Researcher: The target is NADH dehydrogenase [ubiquinone] 1 alpha subcomplex subunit 2: MAASKAAAKFGAHLKELRLHLCQKSSESAGVREFITKHYPSLKASNPTLPVLIRECSGVQPKLYARYAFGKESHVPLAGMTADQVLAAVGQIAQKTV

The starting antibody Fv, numbered sequentially along each chain, is: VH: QVELVQSGAEVKKPGESLKISCKGSGYTLTKDTFGWVRQAPGKGLEWMGEINLDYGHTEYSPSFQGQVTISADKSISTAYLQWSSLKASDTAMYYCARELGDSYALGYWGQGTLVTVSS VL: DIALTQPASVSGSPGQSITISCTGTSSKFIPFTSVSWYQQHPGKAPKLMIYEVRRRPSGVSNRFSGSKSGNTASLTISGLQAEDEADYYCSSYIVIVDIMVFGGGTKLTVL

The predicted pose of the binder on its target:
């Protein structure tokens, strides 16, 4: 397994993360593994940050971030590994807006 | 269903100002964001920037930052691209485009506005 | 920063399959998360053929397909037809900086 790292603590500019996934599809497999493997420590480092995890049959997996002043970004996650999903979360959550 | 209609071709001289428009119509399920894409004669596509009509946020390609102004009038679903002082190198076809859903892909394109800048 | 490299031209005969590559030169950013492909006939506006790497918009023939491996995306056209002769552009949106980048374009010739 990759070496353990302290989970990032995100700044106040980030208001919300939303994570959409399919419970069963292969395209969401990395997102499901991310939720098991990485999400707990990321949430522990960011306890007041709203993170909405929504499962819908057949949905394409996507990550959404909402920032100050109504700015939003999103990233499609289909086919990513859990480590790639973690990297995407880190980059979009820490994006300067 | 979604339609983008651009203002007509322009022939201008260096130093003149210009504002071209793109009016959107039709059903929209996503954010109301208009992008501008340049294509110089015989050349490829270049993304210039975009504007979100709901919040007024603009983004510019570094190559075009400070060179043009992107603006909009939400009440008539119209985006604008504006030069304060045209150069001959601004001669190009200018397309407006809108995103397909939440895809970051340009699914809807205007017909283009040819801008010719010559002495 | 991020650039998208395409071959300048490709060619094929009617009925064949061809593939156009699009390689990102990412050094410090998330690679290819929102790759799209556009077809442009002379004098016409571009038309979206593929989005999100492999998705087709309504009305686009299933002869067009997309894929990605590492930092390289591919557009494959099967059953090549004369009307497929056009310029093809890949693009990607770089979320961290809110910039869209187009590749330089590939001229497809149908012999």
């Amino acid at each position: 397994m990759a070496a353990s790292k302290a989970a990032a603590k995100f700044g106040a500019h980030l208001k919300e993360l939303r994570l959409h996934l399919c419970q069963k599809s292969s395209e969401s497999a990395g997102v499901r593994e991310f939720i098991t493997k990485h999400y707990p420590s990321l949430k522990a480092s960011n306890p007041t940050l709203p993170v909405l995890i929504r499962e819908c049959s057949g949905v394409q997996p996507k990550l959404y971030a909402r920032y100050a002043f109504g700015k939003e970004s999103h990233v499609p996650l289909a086919g990513m590994t859990a480590d790639q999903v973690l990297a995407a979360v880190g980059q979009i959550a820490q994006k300067t807006v | 269903q979604v339609e983008l209609v651009q203002s007509g071709a322009e022939v201008k001289k260096p130093g003149e100002s210009l504002k071209i428009s793109c009016k959107g119509s039709g059903y929209t399920l996503t954010k109301d964001t208009f992008g501008w894409v340049r294509q110089a004669p015989g050349k490829g596509l270049e993304w210039m920037g975009e504007i979100n009509l709901d919040y007024g946020h603009t983004e510019y390609s570094p190559s075009f930052q400070g060179q043009v102004t992107i603006s909009a009038d939400k009440s008539i679903s119209t985006a604008y691209l504006q030069w304060s002082s045209l150069k001959a190198s601004d001669t190009a076809m200018y397309y407006c485009a809108r995103e397909l859903g939440d895809s970051y892909a340009l699914g809807y394109w205007g017909q283009g506005t040819l801008v010719t800048v010559s002495s | 920063d991020i650039a998208l490299t395409q071959p300048a031209s490709v060619s094929g005969s009617p009925g064949q399959s061809i593939t156009i590559s699009c390689t990102g030169t990412s050094s410090k950013f998330i690679p290819f998360t929102s790759v799209s492909w556009y077809q442009q006939h002379p004098g016409k506006a571009p038309k979206l053929m593929i989005y999100e790497v492999r998705r087709r918009p309504s009305g686009v023939s299933n002869r067009f397909s997309g894929s990605k491996s590492g930092n390289t995306a591919s557009l494959t056209i099967s059953g090549l037809q004369a009307e497929d002769e056009a310029d093809y552009y890949c693009s990607s949106y770089i979320v961290i900086v809110d910039i869209m980048v187009f590749g330089g374009g590939t001229k497809l010739t149908v012999l």

Modeller: All structures and effects on binding here are computed, reflecting a prediction model's view of the interface rather than any measurement.

Researcher: The first round makes VL Ile30Asp, Arg55Lys and Val95Tyr. On the target, the isoleucine touches Ala88 and Gln91, the arginine Gln60, and the valine Val75 and Lys95. What happens?

Modeller: This is expected to hurt binding greatly. The pose shifts and VL Asp30 has no steady contact, while the other two keep their partners. A charge may suit the surface around target Ala88 poorly, though no replacement is tested alone.

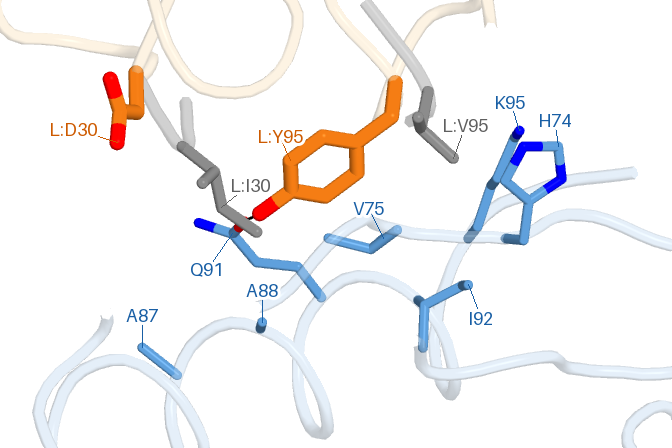
VL Val95Tyr and Ile30Asp near target Val75, Ala88 and Gln91, with old side chains gray, new ones orange and target residues blue. Only one of the repeated predictions is pictured each time, with dashes for its possible hydrogen bonds; some don't hold up in repeat predictions, and the text doesn't count them.

Researcher: With the starting design still the baseline, what about VH Ser103Arg and Tyr104Gly with VL Arg55Tyr? The serine grazes target His74, the tyrosine lies against it and hydrogen-bonds to its backbone, and the arginine meets target Gln60.

Modeller: They are expected to hurt badly, and no reliable pose emerges. Glycine has no side chain to offer target His74, which may contribute.

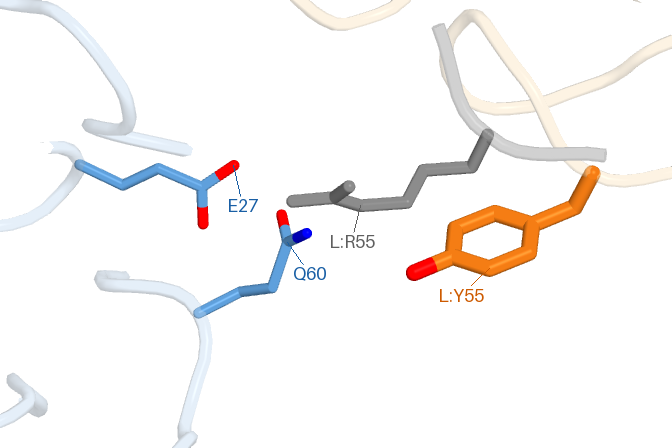
VL Arg55Tyr beside target Glu27 and Gln60.

Researcher: Next come VL Arg55Gly, Ile96Val and Asp98Asn. The arginine rests on target Gln60, the isoleucine on Gln91 and Lys95, and the aspartate forms a salt bridge with that lysine.

Modeller: The set is expected to hurt severely. The Fv cannot be placed with confidence, perhaps because smaller side chains reduce packing while neutral asparagine gives up the charge pair.

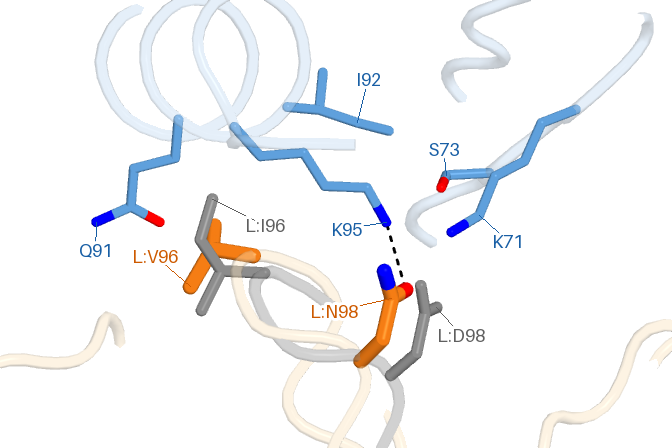
VL Ile96Val and Asp98Asn near target Lys71, Gln91 and Lys95.

Researcher: And VH His57Tyr with VL Phe29Gly and Val95Ile? The histidine bonds to target Phe69's backbone and touches Lys71, the phenylalanine brushes target Gln91, and the valine meets target Val75 and Lys95.

Modeller: These are expected to hurt. VH Tyr57 keeps only target Lys71, VL Gly29 has no steady partner, and VL Ile95 behaves like the valine. VH Asp102 gains target Tyr64, while VL Ile30 loses Ala88. Glycine might loosen its loop, but the cause is unclear.

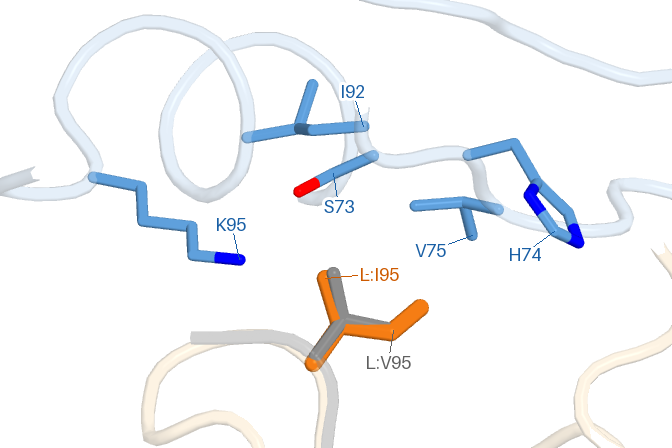
VL Val95Ile beside target Val75 and Lys95.

Researcher: Round five combines VH Glu99Met and Tyr104Glu with VL Val95Ile. The old glutamate skims target His74, the tyrosine holds it, and the valine contacts target Val75 and Lys95.

Modeller: It is expected to hurt greatly, leaving no dependable pose. Trading an aromatic ring for a flexible acid plausibly removes support at target His74.

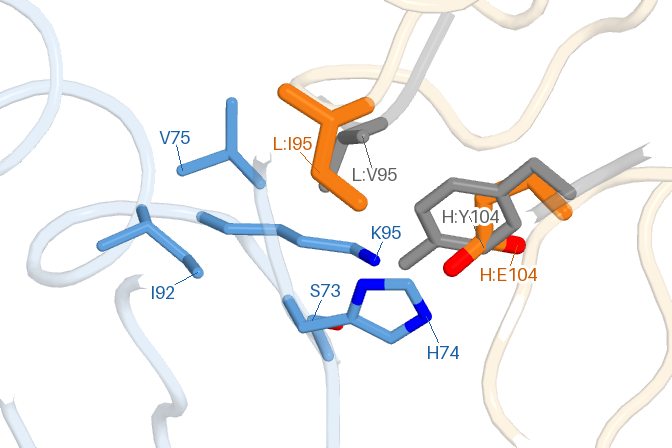
VL Val95Ile and VH Tyr104Glu near target His74, Val75 and Lys95.

Researcher: What of VH His57Ile and Asp102Tyr with VL Arg55Thr? The histidine contacts target Phe69 and Lys71, the aspartate makes backbone hydrogen bonds with target Lys62 and His74, and the arginine touches target Gln60.

Modeller: Together they are expected to hurt. VH Ile57 retains target Lys71, VH Tyr102 keeps only the His74 bond, and VL Thr55 loses contact. New contacts from VH Tyr55 to target Gly70 and Lys71 apparently fail to compensate.

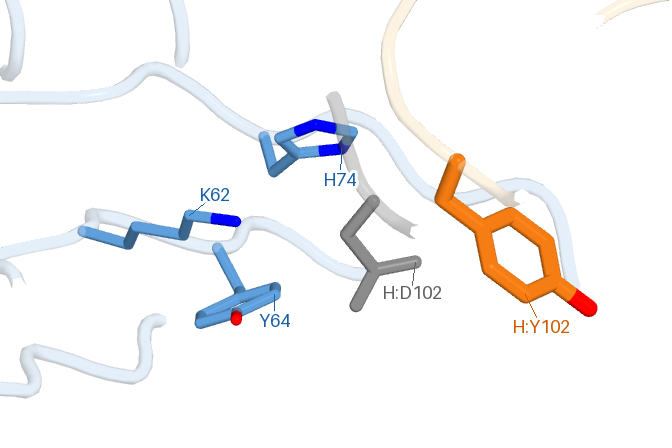
VH Asp102Tyr among target Lys62, Tyr64 and His74.

Researcher: Then come VH His57Phe and Leu100Ala with VL Thr33Asn. The histidine meets target Phe69 and Lys71, the leucine has no steady partner, and the threonine rests on target Pro76.

Modeller: This combination is expected to help, and becomes the baseline. VL Asn33 keeps target Pro76 and hydrogen-bonds to the backbone there and at Ala78. VH Phe57 covers target Gly70 and Lys71, VL Glu52 gains Pro76, and VL Ile30 loses Ala88. An amide reaching exposed backbone is a plausible benefit, though the credit cannot be divided.

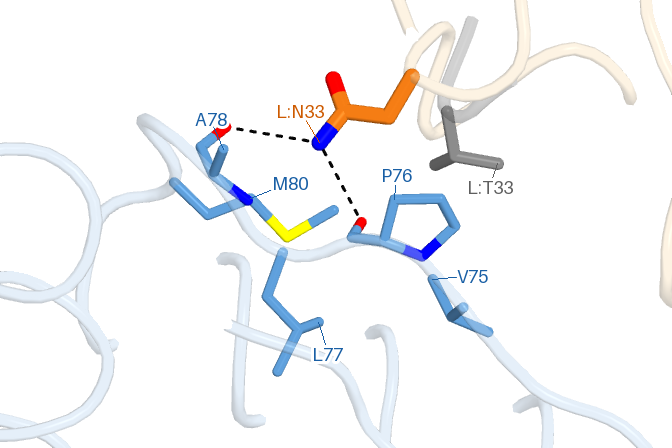
VL Thr33Asn beside target Pro76 and Ala78.

Researcher: From there, how do VL Pro31Val, Asn33Met and Ser34Ile fare? The proline lies against target Val75 and Met80, the asparagine makes those backbone bonds, and the serine grazes target Pro76.

Modeller: They are expected to hurt. VL Val31 meets target Ala88 and VL Ile34 meets Pro76, but VL Met33 disengages. Elsewhere, VL Phe32 and Arg55 gain target Val75 and Glu27 respectively, while VL Glu52 loses Pro76. Methionine cannot reproduce the amide's bonds, a likely cost.

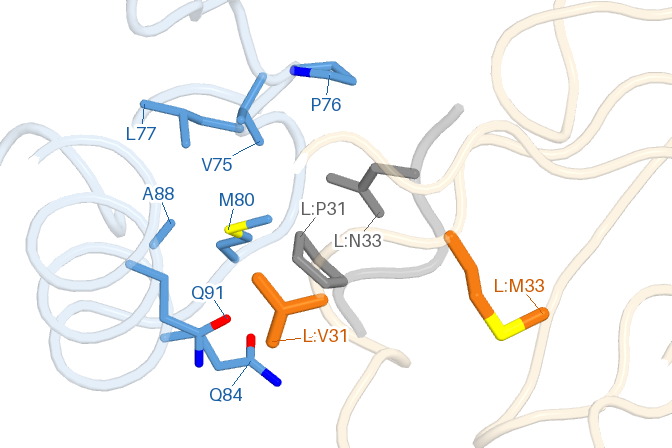
VL Pro31Val and Asn33Met near target Val75, Pro76 and Met80.

Researcher: Consider VH Ser103Phe and Tyr104Phe with VL Arg54Asn. The serine brushes target Lys62 and His74, the tyrosine hydrogen-bonds to that histidine, and the arginine pairs with target Glu27.

Modeller: That round is expected to hurt badly, and the pose becomes uncertain. The missing tyrosine hydroxyl, the added bulk next door and the lost salt bridge could each matter.

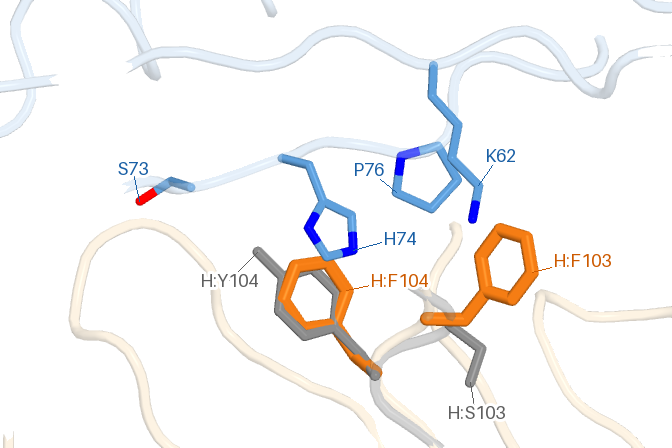
VH Tyr104Phe and Ser103Phe, overlaid on the baseline's pose, near target Lys62 and His74.

Researcher: What about VL Ile30Val, Ile96Leu and Asp98Gly? Both isoleucines now skim target Gln91, the second also Lys95, and the aspartate bridges target Lys71 and Lys95.

Modeller: These are expected to hurt greatly. VL Val30 stays marginal, VL Leu96 rests on target Lys95, and VL Val95 gains Val75, but VL Gly98 only brushes Lys95. Losing both salt bridges probably outweighs the added packing.

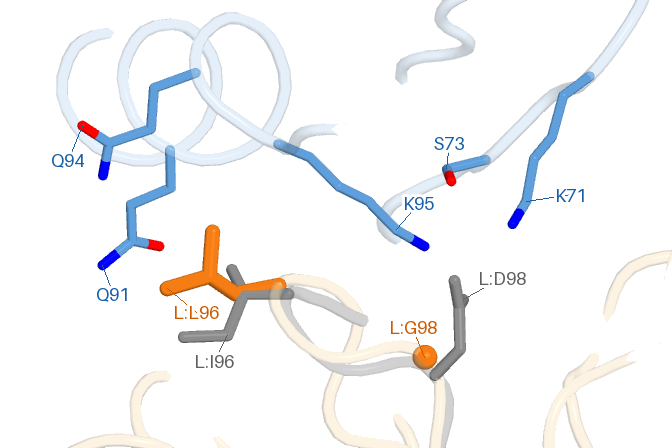
VL Asp98Gly and Ile96Leu near target Lys71, Gln91 and Lys95.

Researcher: Next are VH Lys31Leu with VL Arg55His and Asp98Tyr. The lysine has no lasting contact, the arginine touches target Gln60, and the aspartate pairs with target Lys71 and Lys95.

Modeller: The replacements are expected to hurt severely. No trustworthy pose remains, which fits the idea that those target lysines favor an acidic partner.

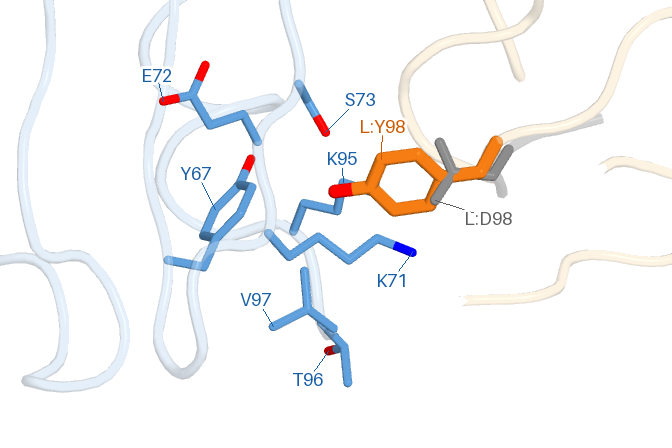
VL Asp98Tyr, overlaid on the baseline's pose, near target Lys71 and Lys95.

Researcher: Round twelve makes VH Asp102Ala with VL Asn33Ser and Arg55Thr. On the target, the aspartate contacts Lys62, Tyr64 and His74, the asparagine Pro76 and Ala78, and the arginine Gln60.

Modeller: It is expected to hurt a great deal. VH Ala102 keeps its backbone bonds but loses target Tyr64, VL Ser33 bonds only to Pro76, and VL Thr55 loses contact. VH Phe57 also leaves target Gly70. The shorter side chains seem to lack reach, despite VL Ile30 gaining target Val75, Ala88 and Gln91.

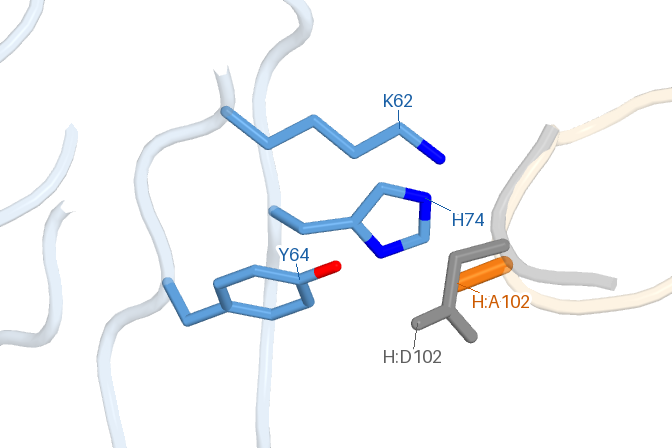
VH Asp102Ala among target Lys62, Tyr64 and His74.

Researcher: And VH Phe34Ile, Glu99Arg and Ser103Thr? The phenylalanine has no steady target contact, the glutamate grazes target His74, and the serine grazes both that residue and Lys62.

Modeller: They are expected to help, and all enter the baseline. VH Ile34 and Arg99 make no lasting contact, and VH Thr103 remains peripheral. VH Phe57 even loses target Gly70, and VH Asp102 loses His74. The contacts do not explain this gain.

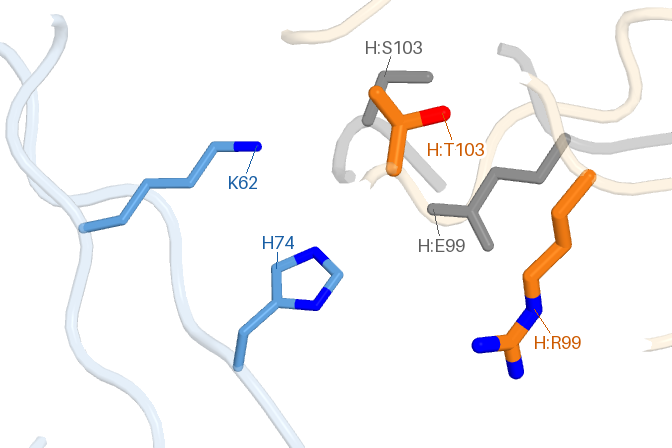
VH Ser103Thr and Glu99Arg near target Lys62 and His74.

Researcher: Now take VH Asp102Ser with VL Phe29Tyr and Glu52Asp. The aspartate bonds to target Lys62 and Tyr64, the phenylalanine has no steady partner, and the glutamate pairs with target Lys62 and touches Pro76.

Modeller: This set is expected to hurt. VH Ser102 exchanges those partners for a backbone bond with target His74. VL Tyr29 brushes target Gln91, and VL Asp52 preserves its contacts, so suspicion falls mainly on the serine.

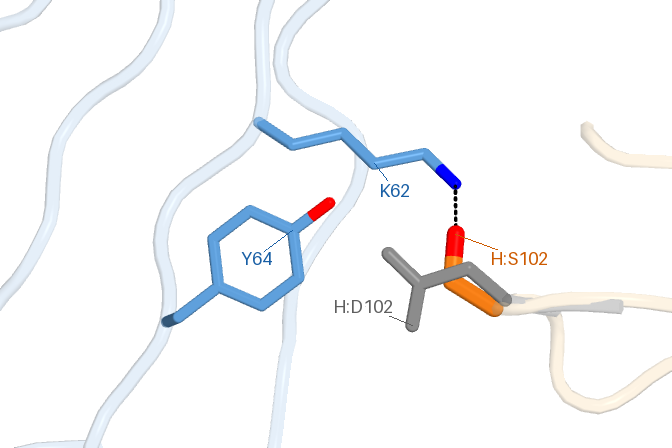
VH Asp102Ser beside target Lys62 and Tyr64.

Researcher: What follows from VH Tyr55Leu and Tyr104Arg with VL Val95Tyr? The first tyrosine covers target Phe69 and Gly70, the second holds target His74, and the valine makes a backbone bond with target Lys95.

Modeller: They are expected to hurt greatly. VL Tyr95 adds packing along target His74 to Pro76, and VH Asp102 regains its His74 bond, but VH Leu55 keeps only Gly70. VH Arg104 retains target His74 while approaching Lys95, so repulsion between positive charges may contribute.

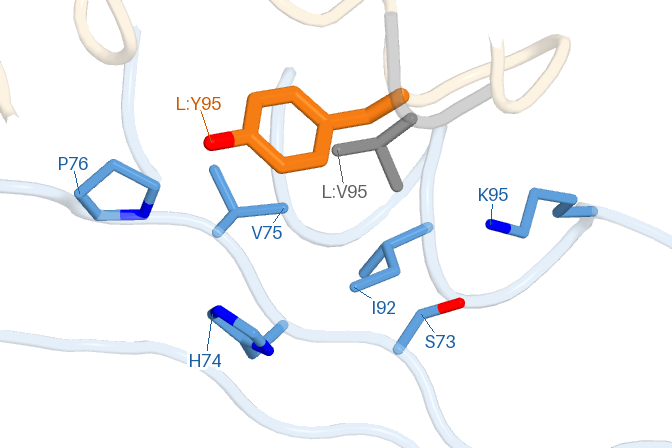
VL Val95Tyr near target His74, Val75, Pro76 and Lys95.

Researcher: How about VH Phe57Ser and Tyr104Ala with VL Ile96Leu? On the target, the phenylalanine lies against Phe69 and Lys71, the tyrosine against His74, and the isoleucine against Lys95.

Modeller: The round is expected to hurt badly. VH Ser57 and Ala104 hardly reach target Lys71 and His74 respectively, and VL Leu96 moves to Gln91. Removing both rings probably strips away too much contact surface.

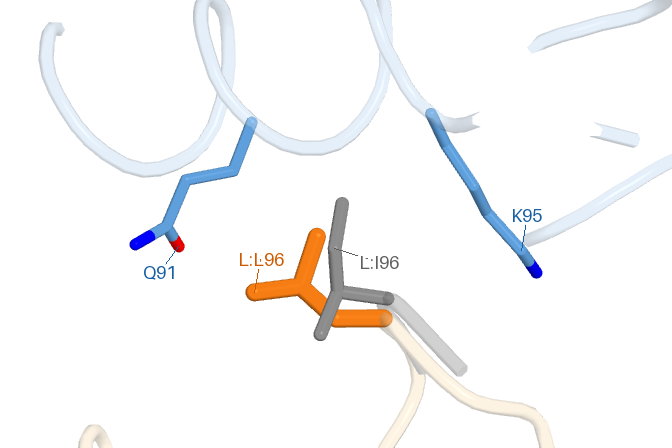
VL Ile96Leu beside target Gln91 and Lys95.

Researcher: Then there are VH Asp102Val and Tyr104Asn with VL Arg55His. The aspartate bonds to target Lys62 and Tyr64, the tyrosine to target His74, and the arginine now to target Glu27 and Gln60.

Modeller: These are expected to hurt. VH Val102 keeps only its backbone bond with target Lys62, VH Asn104 contacts His74 without bonding to its backbone, and VL His55 merely rests on Gln60. The lost polar contacts are a likely cause.

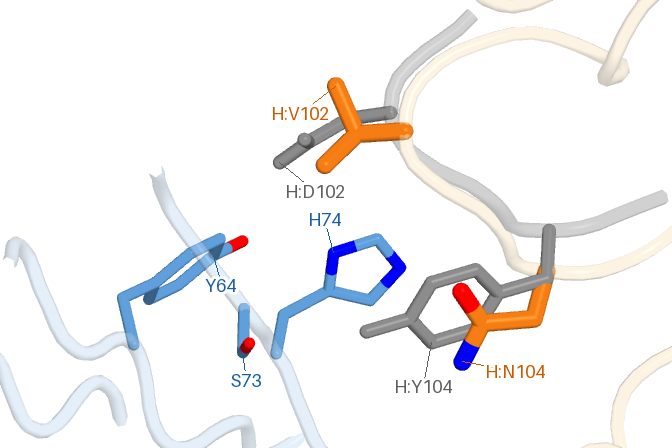
VH Asp102Val and Tyr104Asn near target Tyr64 and His74.

Researcher: What about VH Ala100Leu and Gly101Glu with VL Ser34Thr? Neither VH residue steadily contacts the target, and the serine skims target Pro76.

Modeller: The combination is expected to help, and is carried forward. Both VH positions still lack steady contact, while VL Thr34 settles against target Pro76. Its extra methyl may improve the fit, although VL Arg55 now sits near the like-charged target Lys62, and no replacement is isolated.

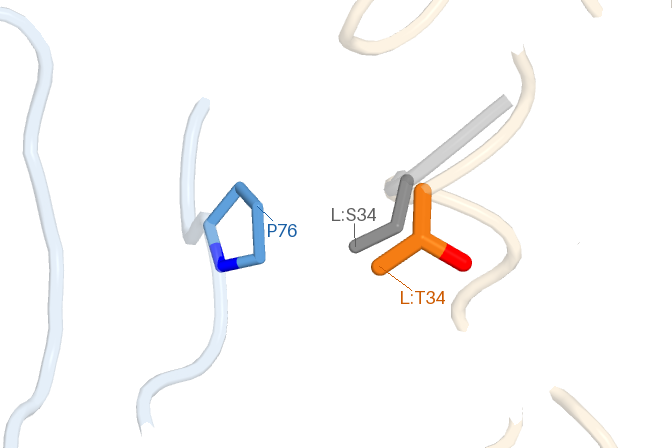
VL Ser34Thr beside target Pro76.

Researcher: Which design is best overall?

Modeller: That one, which is predicted to bind far better than the start. It carries VH Phe34Ile, His57Phe, Glu99Arg, Gly101Glu and Ser103Thr, plus VL Thr33Asn and Ser34Thr, with VH Leu100 restored: VH: QVELVQSGAEVKKPGESLKISCKGSGYTLTKDTIGWVRQAPGKGLEWMGEINLDYGFTEYSPSFQGQVTISADKSISTAYLQWSSLKASDTAMYYCARRLEDTYALGYWGQGTLVTVSS VL: DIALTQPASVSGSPGQSITISCTGTSSKFIPFNTVSWYQQHPGKAPKLMIYEVRRRPSGVSNRFSGSKSGNTASLTISGLQAEDEADYYCSSYIVIVDIMVFGGGTKLTVL

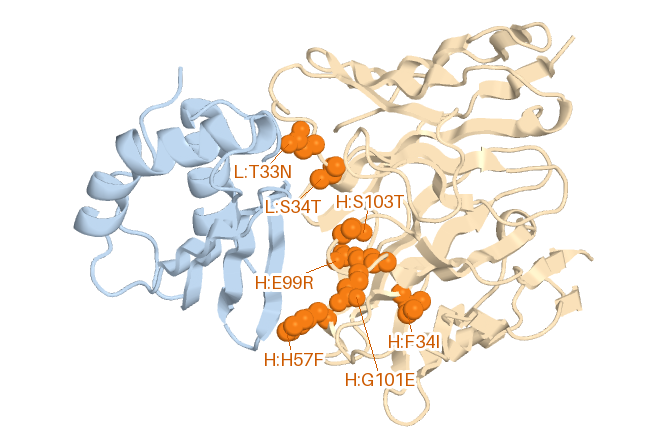
The whole final complex, with the target pale blue, the binder pale orange and side chains that differ from the start as orange spheres.

Researcher: What does this target want from a binder?

Modeller: The predictions favor acids facing its lysines: VL Asp98 at target Lys71 and Lys95, VH Glu59 at Lys71, and VL Glu52 and VH Asp102 at Lys62, with that aspartate also bonding to target Tyr64. VL Arg54 supplies the opposite pairing with target Glu27, and the long VL Arg55 reaches Gln60.

They also favor rings, with VH Tyr104 against target His74 and VH Phe57 against Phe69 and Lys71. Around target Pro76, they prefer a backbone-bonding amide at VL 33 and a compact threonine at VL 34, while aliphatic VL Val95 and Ile96 line target Lys95.

Because the replacements come in groups, single-position lessons remain inferences. Still, the predictions argue against removing the acids at VL 98 or VH 102, replacing VH Tyr104, or giving up hydrogen bonds and salt bridges in exchange for extra packing.